# Nanobody swaps against Capnocytophaga HslJ

Target, heat shock protein HslJ (possibly one domain of it): MKKIKLLLWSTVVVTLSACSSSSPEALEGSWQLTHIDGKPAATGTVLQLNLKDKKVNGNDGCNTFMGMIEKATDKELILSDLATSLMLCENMEQPDLFHAEIQKVKAYHITQKQLVLLDAQGQELLTFEKSTQR

Starting nanobody: QVQLVEYGGGSVQAGGYLRLSCVASGSTSRLATMGWYRQAPGKERELVASIFSNGFADYADSVKGRFTISRDNAKNTVYLQMNSLKPEDTAVYYCAATLGSGTRKIYWGQGTQVTVSS

The predicted pose of the binder on its target:
Amino acid sequence: MKKIKLLLWSTVVVTLSACSSSSPEALEGSWQLTHIDGKPAATGTVLQLNLKDKKVNGNDGCNTFMGMIEKATDKELILSDLATSLMLCENMEQPDLFHAEIQKVKAYHITQKQLVLLDAQGQELLTFEKSTQR
Amino acid sequence: QVQLVEYGGGSVQAGGYLRLSCVASGSTSRLATMGWYRQAPGKERELVASIFSNGFADYADSVKGRFTISRDNAKNTVYLQMNSLKPEDTAVYYCAATLGSGTRKIYWGQGTQVTVSS
Repeated sequence: MKKIKLLLWSTVVVTLSACSSSSPEALEGSWQLTHIDGKPAATGTVLQLNLKDKKVNGNDGCNTFMGMIEKATDKELILSDLATSLMLCENMEQPDLFHAEIQKVKAYHITQKQLVLLDAQGQELLTFEKSTQR
Repeated sequence: QVQLVEYGGGSVQAGGYLRLSCVASGSTSRLATMGWYRQAPGKERELVASIFSNGFADYADSVKGRFTISRDNAKNTVYLQMNSLKPEDTAVYYCAATLGSGTRKIYWGQGTQVTVSS
């Protein structure tokens, strides 16, 4: 009497590659403004994000500005305590619009060299390109 | 609402020095940027210096190296040390402050006269 047991081939090799492509560390560095509310912006507005120190700073084309990164996750960006220097330039239209929009930021996208800041509804507020300087 | 009161104005000879102070009162918990403007007779009001709550300061080119802005956050007070004064520095000096929350509201003091004679 020969009984052959059928060997069950139960090899499920599930390799999960966790790719954290939207790590908040990708926010780190200097960003040049290219669009406000989907419309092209004038050059000269720079946003700097320092995740280690939880600081935001830059120039709005007229004034130096500073603030804090209150929260930065893989999807959320919350800025607080935003303040500007006290200069009055001839054209304040873009500086004023930039600060009105940055107050609304709640979230972000990052792709390759592009940062898009979003409101709570996912509307695009500000679009930046990565600066090559540092 | 924020009220600003300036102190320390006066008359000095060229090459002299003065120290201005400005005390903020009222709803001061969110004061972000403080600074000094000046206005000479027949001229527009111009920025002299501004300072953030973290101590970062900006200066007009005409006063760099001569004037120093500082602040005491616990006292809601901003200072302007004015050295090597020139007749061109003669103006009414106004304290200014903003809450910095994305609205461009500047609070103004009533001003203090600085007169520099040659």

The site centers on the target loop from Leu82 to Leu88, flanked by Thr64 and Met66 on a strand and by helical Met92, Asp96, His99 and Gln103. Numbering runs sequentially along each chain, without an antibody scheme, and residues not marked as the target's belong to the binder.

All structures and outcomes here are computed predictions, untested by experiment. Each mutant is made from and compared with the incumbent, the best design so far.

## p.Ser101Gly

Problem: Ser101 in CDR3 only grazes target Leu82 and Gln103. What does glycine do here?

Solution: The mutant underperforms in silico. It has no reliable pose, so contacts cannot explain why.

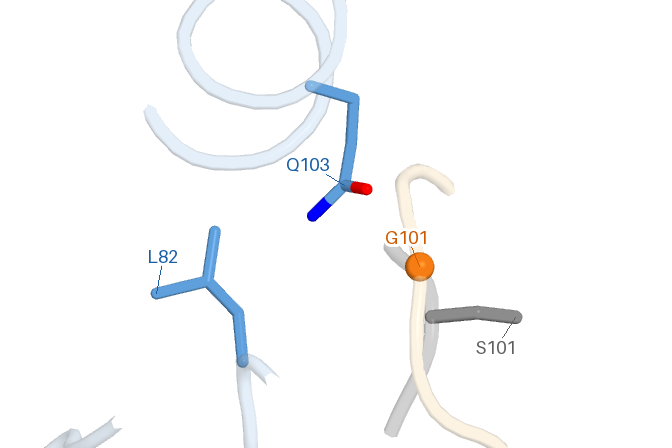
The p.Ser101Gly swap near target Leu82 and Gln103, with the old side chain gray, the new orange and target residues blue. Dashes in these pictures mark polar contacts in a single prediction; only those that persist from model to model count as bonds in the text.

## p.Thr103Leu

Problem: Thr103 in CDR3 makes no consistent target contact. How does leucine compare?

Solution: The modelled interaction gets stronger, and this becomes the incumbent. Leu103 packs against target Leu86 and Met92, probably burying hydrophobic surface. Gly102 gains a backbone hydrogen bond to target Thr84, while Thr98 stops packing on target Leu86.

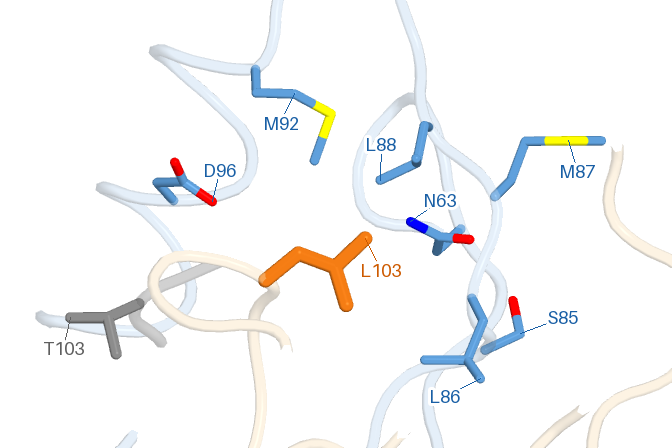
The p.Thr103Leu swap near target Leu86 and Met92, with the old binder overlaid on the new pose.

## p.Phe56Tyr

Problem: Phe56 in CDR2 rests on target Met66. What does adding a hydroxyl do?

Solution: The calculation disfavors it. Tyr56 rests on the same methionine, leaving the drop unexplained.

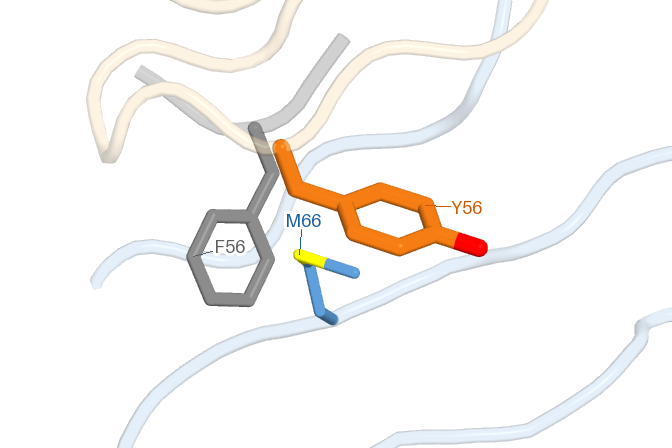
The p.Phe56Tyr swap beside target Met66.

## p.Ser50Arg

Problem: Ser50 in CDR2 lies against target Leu86. How does arginine fare?

Solution: It is far inferior by the score, with no dependable pose. A long, charged side chain may crowd this spot.

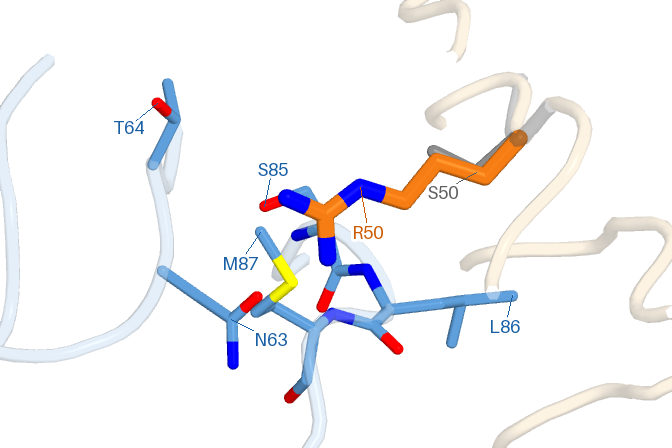
The p.Ser50Arg mutant overlaid on the earlier pose, near target Ser85 and Leu86.

## p.Leu103Ala

Problem: Leu103 touches target Leu86 and Met92. What happens with alanine?

Solution: The modelled interaction gets much weaker. Ala103 makes no lasting contact, probably being too short. Thr98 regains target Leu86, but Ser101 loses its packing on target Leu82 and Ala83 and its hydrogen bond to target His99.

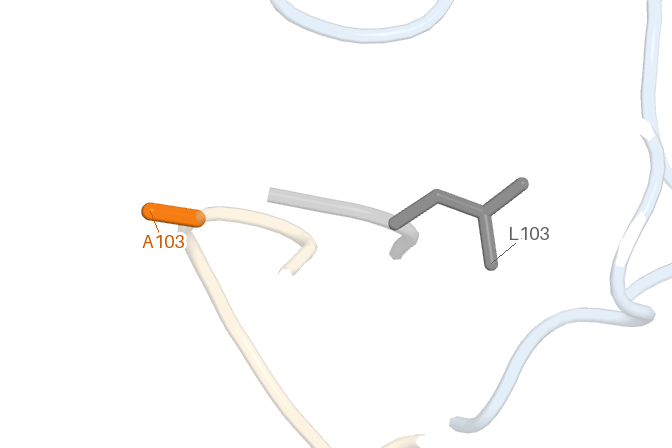
The p.Leu103Ala swap, with the old binder overlaid on the new pose and no target residue close enough to draw.

## p.Leu103Lys

Problem: Leu103 still sits against target Leu86 and Met92. What about lysine?

Solution: The swap is predicted to be harmful. Lys103 finds no stable partner, and the same Ser101 contacts vanish. Taken with threonine and alanine, this suggests the patch needs both reach and hydrophobicity.

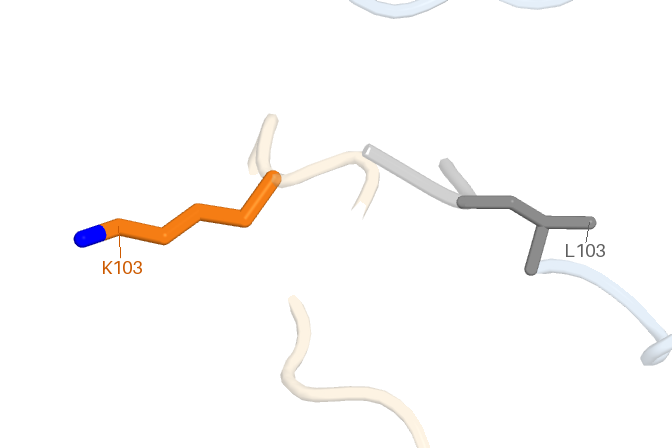
The p.Leu103Lys swap, with the old binder overlaid on the new pose and no target residue in drawing range.

## p.Thr98Met

Problem: Thr98 in CDR3 just brushes target Leu86. How does methionine compare?

Solution: It underperforms by a wide margin in silico. Met98 packs on target Thr84 and Leu86, Ile106 reaches target Leu86, and Arg104 hydrogen-bonds to the backbone of target Met87. However, framework Tyr37 leaves target Leu88, and Ser101 leaves target Leu82 and Ala83. The added packing may not repay this rearrangement.

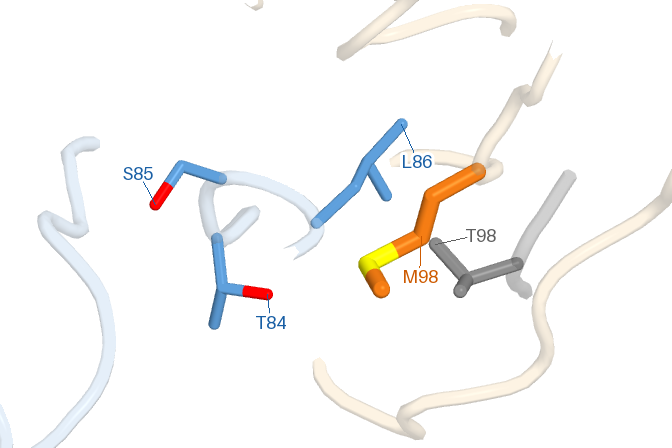
The p.Thr98Met swap beside target Thr84, Ser85 and Leu86.

## p.Gly100Arg + p.Ile106Val

Problem: In CDR3, Gly100 skims target Leu82 and Ala83, and Ile106 skims target Leu88. What does this pair of swaps do?

Solution: The pair is inferior by the score. The pose shifts: Arg100 packs on target Asp81, Val106 grazes target Leu86, and Ser101 loses target Leu82, Ala83 and His99. Either swap could be responsible.

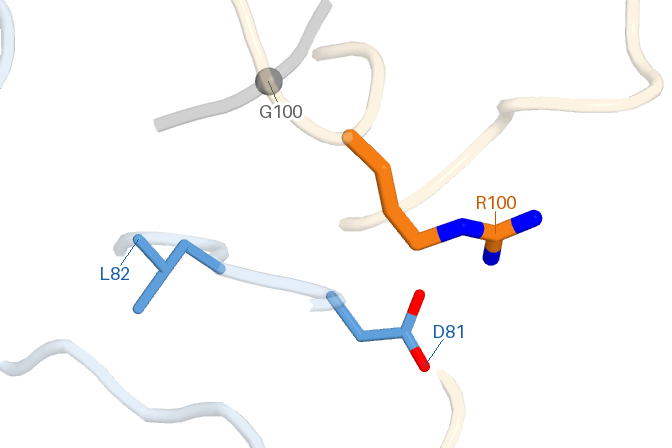
The p.Gly100Arg swap near target Asp81 and Leu82.

## p.Ser101Gly, with Leu103 present

Problem: Ser101 now packs on target Leu82, Ala83 and His99 and hydrogen-bonds to target His99 and Gln103. How does glycine fare here?

Solution: The calculation strongly disfavors it. Gly101 makes only a backbone-to-backbone hydrogen bond with target Leu82, and the pose moves. Despite new contacts from Phe52, Arg104 and Ile106, Leu103 loses its hydrophobic partners and Gly102 its bond to target Thr84. The serine probably braces this CDR3 arrangement.

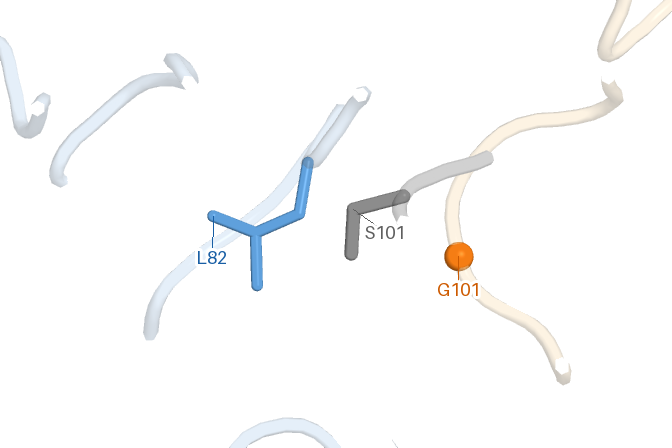
The p.Ser101Gly swap near target Leu82, with the old binder overlaid on the new pose.

## p.Phe56Ile + p.Gly102Leu

Problem: Phe56 covers target Met66, and the Gly102 backbone hydrogen-bonds to target Thr84. What do two aliphatic replacements do?

Solution: The modelled interaction gets weaker. Ile56 hardly reaches the methionine, Leu102 has no consistent contact, and Ser101 loses target Leu82, Ala83 and His99. The effects of the two swaps cannot be separated.

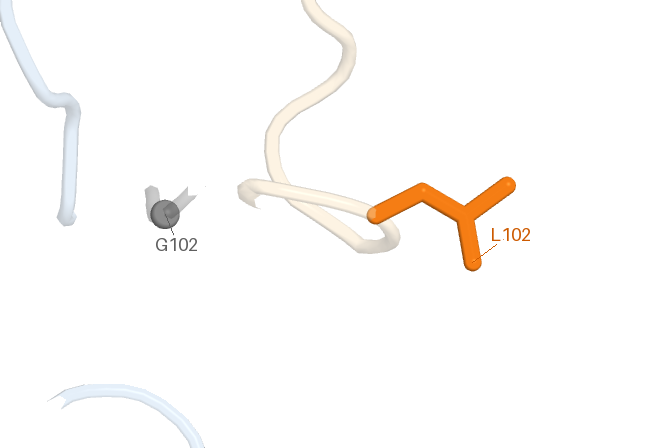
The p.Gly102Leu swap, with the old binder overlaid on the new pose and no target residue near enough to show.

## p.Thr98Arg

Problem: Thr98 remains in marginal contact with target Leu86. What does arginine do?

Solution: It outperforms the incumbent in silico and replaces it. Arg98 hydrogen-bonds to target Thr84 and the backbone of target Ser85. Thr33 gains packing on target Ser85, Ile106 on target Leu86, and Arg104 forms a salt bridge with target Asp96. Ser101 loses its packing on target Leu82 and Ala83 and its bond to target His99. Hydrogen bonds to the loop, which methionine's side chain does not supply, likely make the rearrangement worthwhile.

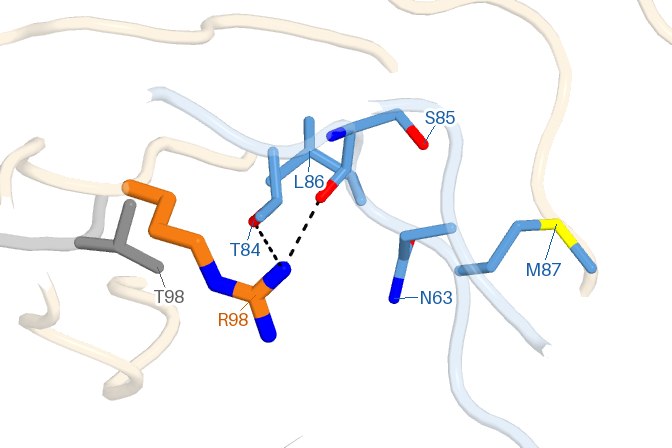
The p.Thr98Arg swap beside target Thr84, Ser85 and Leu86.

## p.Phe56Tyr + p.Ser101Gly

Problem: Phe56 lies on target Met66, and Ser101 now has just a backbone hydrogen bond to the backbone of target Leu82. How do these swaps fare together?

Solution: The pair is superior by the score, and both are carried forward. Tyr56 and Gly101 keep those same contacts, so the gain is unexplained and neither earns individual credit. Each underperformed alone earlier, but with Arg98 present the serine side chain may be dispensable.

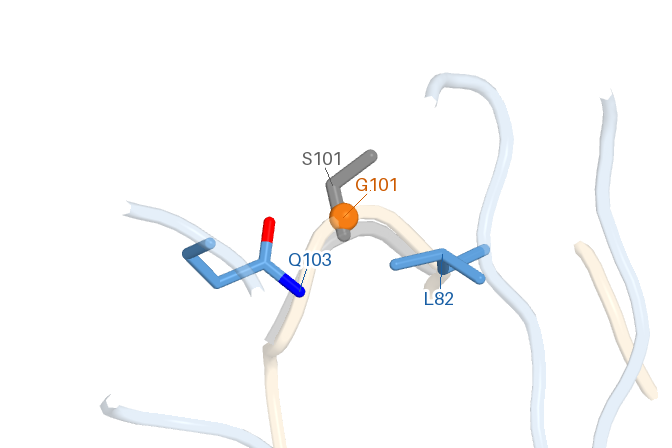
The p.Ser101Gly swap near target Leu82 and Gln103.

## p.Gly102Ser

Problem: Gly102 lightly touches target Gln103. What does serine change?

Solution: The swap is predicted to be harmful, although Ser102 packs on that glutamine. CDR3 may need glycine's backbone freedom here.

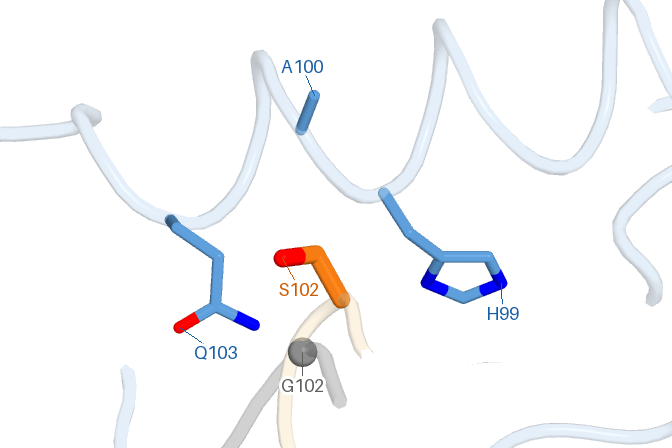
The p.Gly102Ser swap near target His99, Ala100 and Gln103.

## p.Asp58Glu

Problem: Asp58 in CDR2 has no lasting target contact. What does one more methylene do?

Solution: The calculation favors it, making this the incumbent. Glu58 hydrogen-bonds to target Thr64 and Ser85, and Ser50 gains a bond to target Ser85. The extra length probably brings the carboxylate within reach of both hydroxyls.

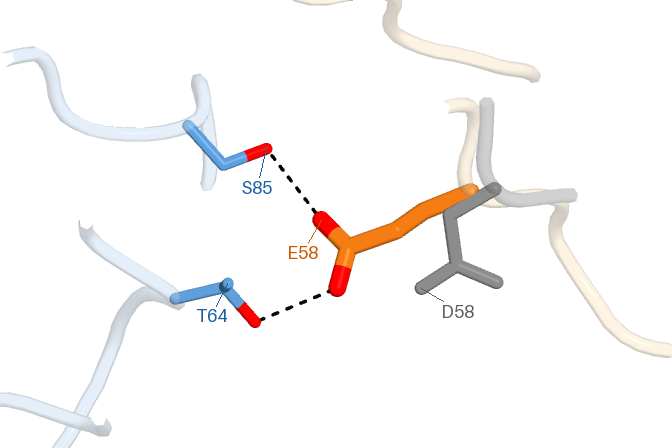
The p.Asp58Glu swap beside target Thr64 and Ser85.

## p.Ser50Trp

Problem: Ser50 hydrogen-bonds to target Ser85 and touches target Leu86. How does tryptophan compare?

Solution: It underperforms in silico. Trp50 packs on target Thr64, Ser85 and Leu86, while Ala32 reaches target Ala83 and Tyr37 target Leu88. Yet the serine's hydrogen bond and both of Glu58's disappear. As with arginine, bulk seems to be the difficulty.

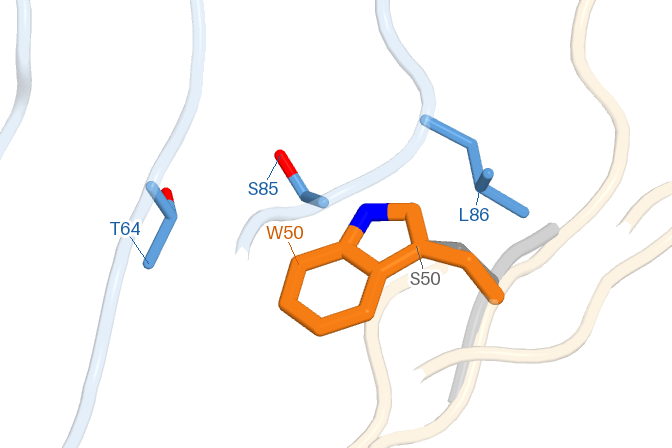
The p.Ser50Trp swap beside target Thr64, Ser85 and Leu86.

## p.Arg104Gln

Problem: Arg104 in CDR3 hydrogen-bonds to target Thr84, forms a salt bridge with target Asp96 and packs on target His99. What does a neutral glutamine do?

Solution: The swap is predicted to be harmless but no improvement, so the incumbent stays. Gln104 keeps the hydrogen bond and packs on all three residues, and Ala32 reaches target Ala83. The charge appears dispensable.

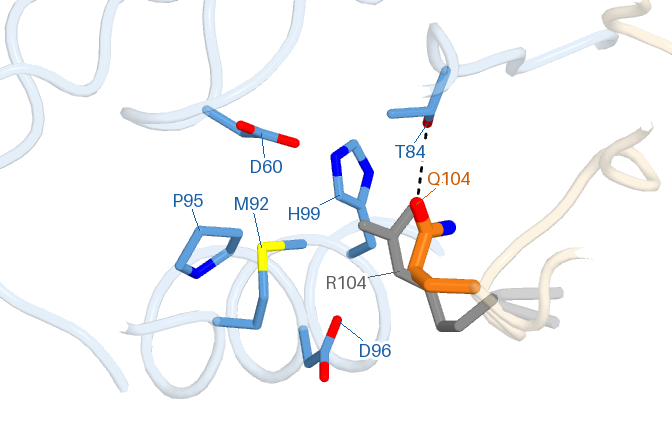
The p.Arg104Gln swap near target Thr84, Asp96 and His99.

## What this target wants

The best design carries p.Phe56Tyr + p.Asp58Glu + p.Thr98Arg + p.Ser101Gly + p.Thr103Leu. It far outperforms the starting nanobody in silico, with a confidently modelled interface.

Final sequence: QVQLVEYGGGSVQAGGYLRLSCVASGSTSRLATMGWYRQAPGKERELVASIFSNGYAEYADSVKGRFTISRDNAKNTVYLQMNSLKPEDTAVYYCAARLGGGLRKIYWGQGTQVTVSS

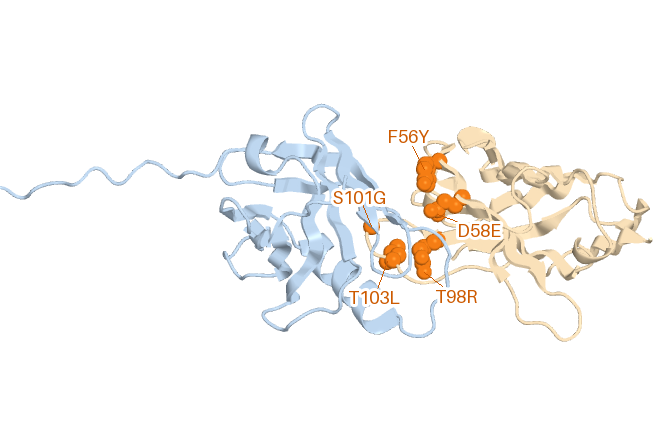
The final complex, with the target pale blue, the binder pale orange and side chains that differ from the start as orange spheres.

The predictions favor gripping the target loop with both hydrogen bonds and hydrophobic packing. Thr33, Tyr37, Arg98 and Gly101 bond to its backbone. Leu47, Ile106 and Trp108 cover the stretch from target Leu86 to Leu88, while aromatic Phe52 and Tyr56 lie on target Met66.

They favor a long hydrogen-bond donor at binder position 98, glutamate at 58 and a small serine at 50, all engaging target Ser85. Position 104 accepts arginine or glutamine, and 102 does best as glycine. Leucine leads the residues tried at 103, although its direct packing is absent from the final model.

The calculations disfavor bulk at 50, methionine at 98, and alanine or lysine at 103. Glycine at 101 is favored only alongside Tyr56 and Arg98, so a swap's predicted value can depend on the rest of the design.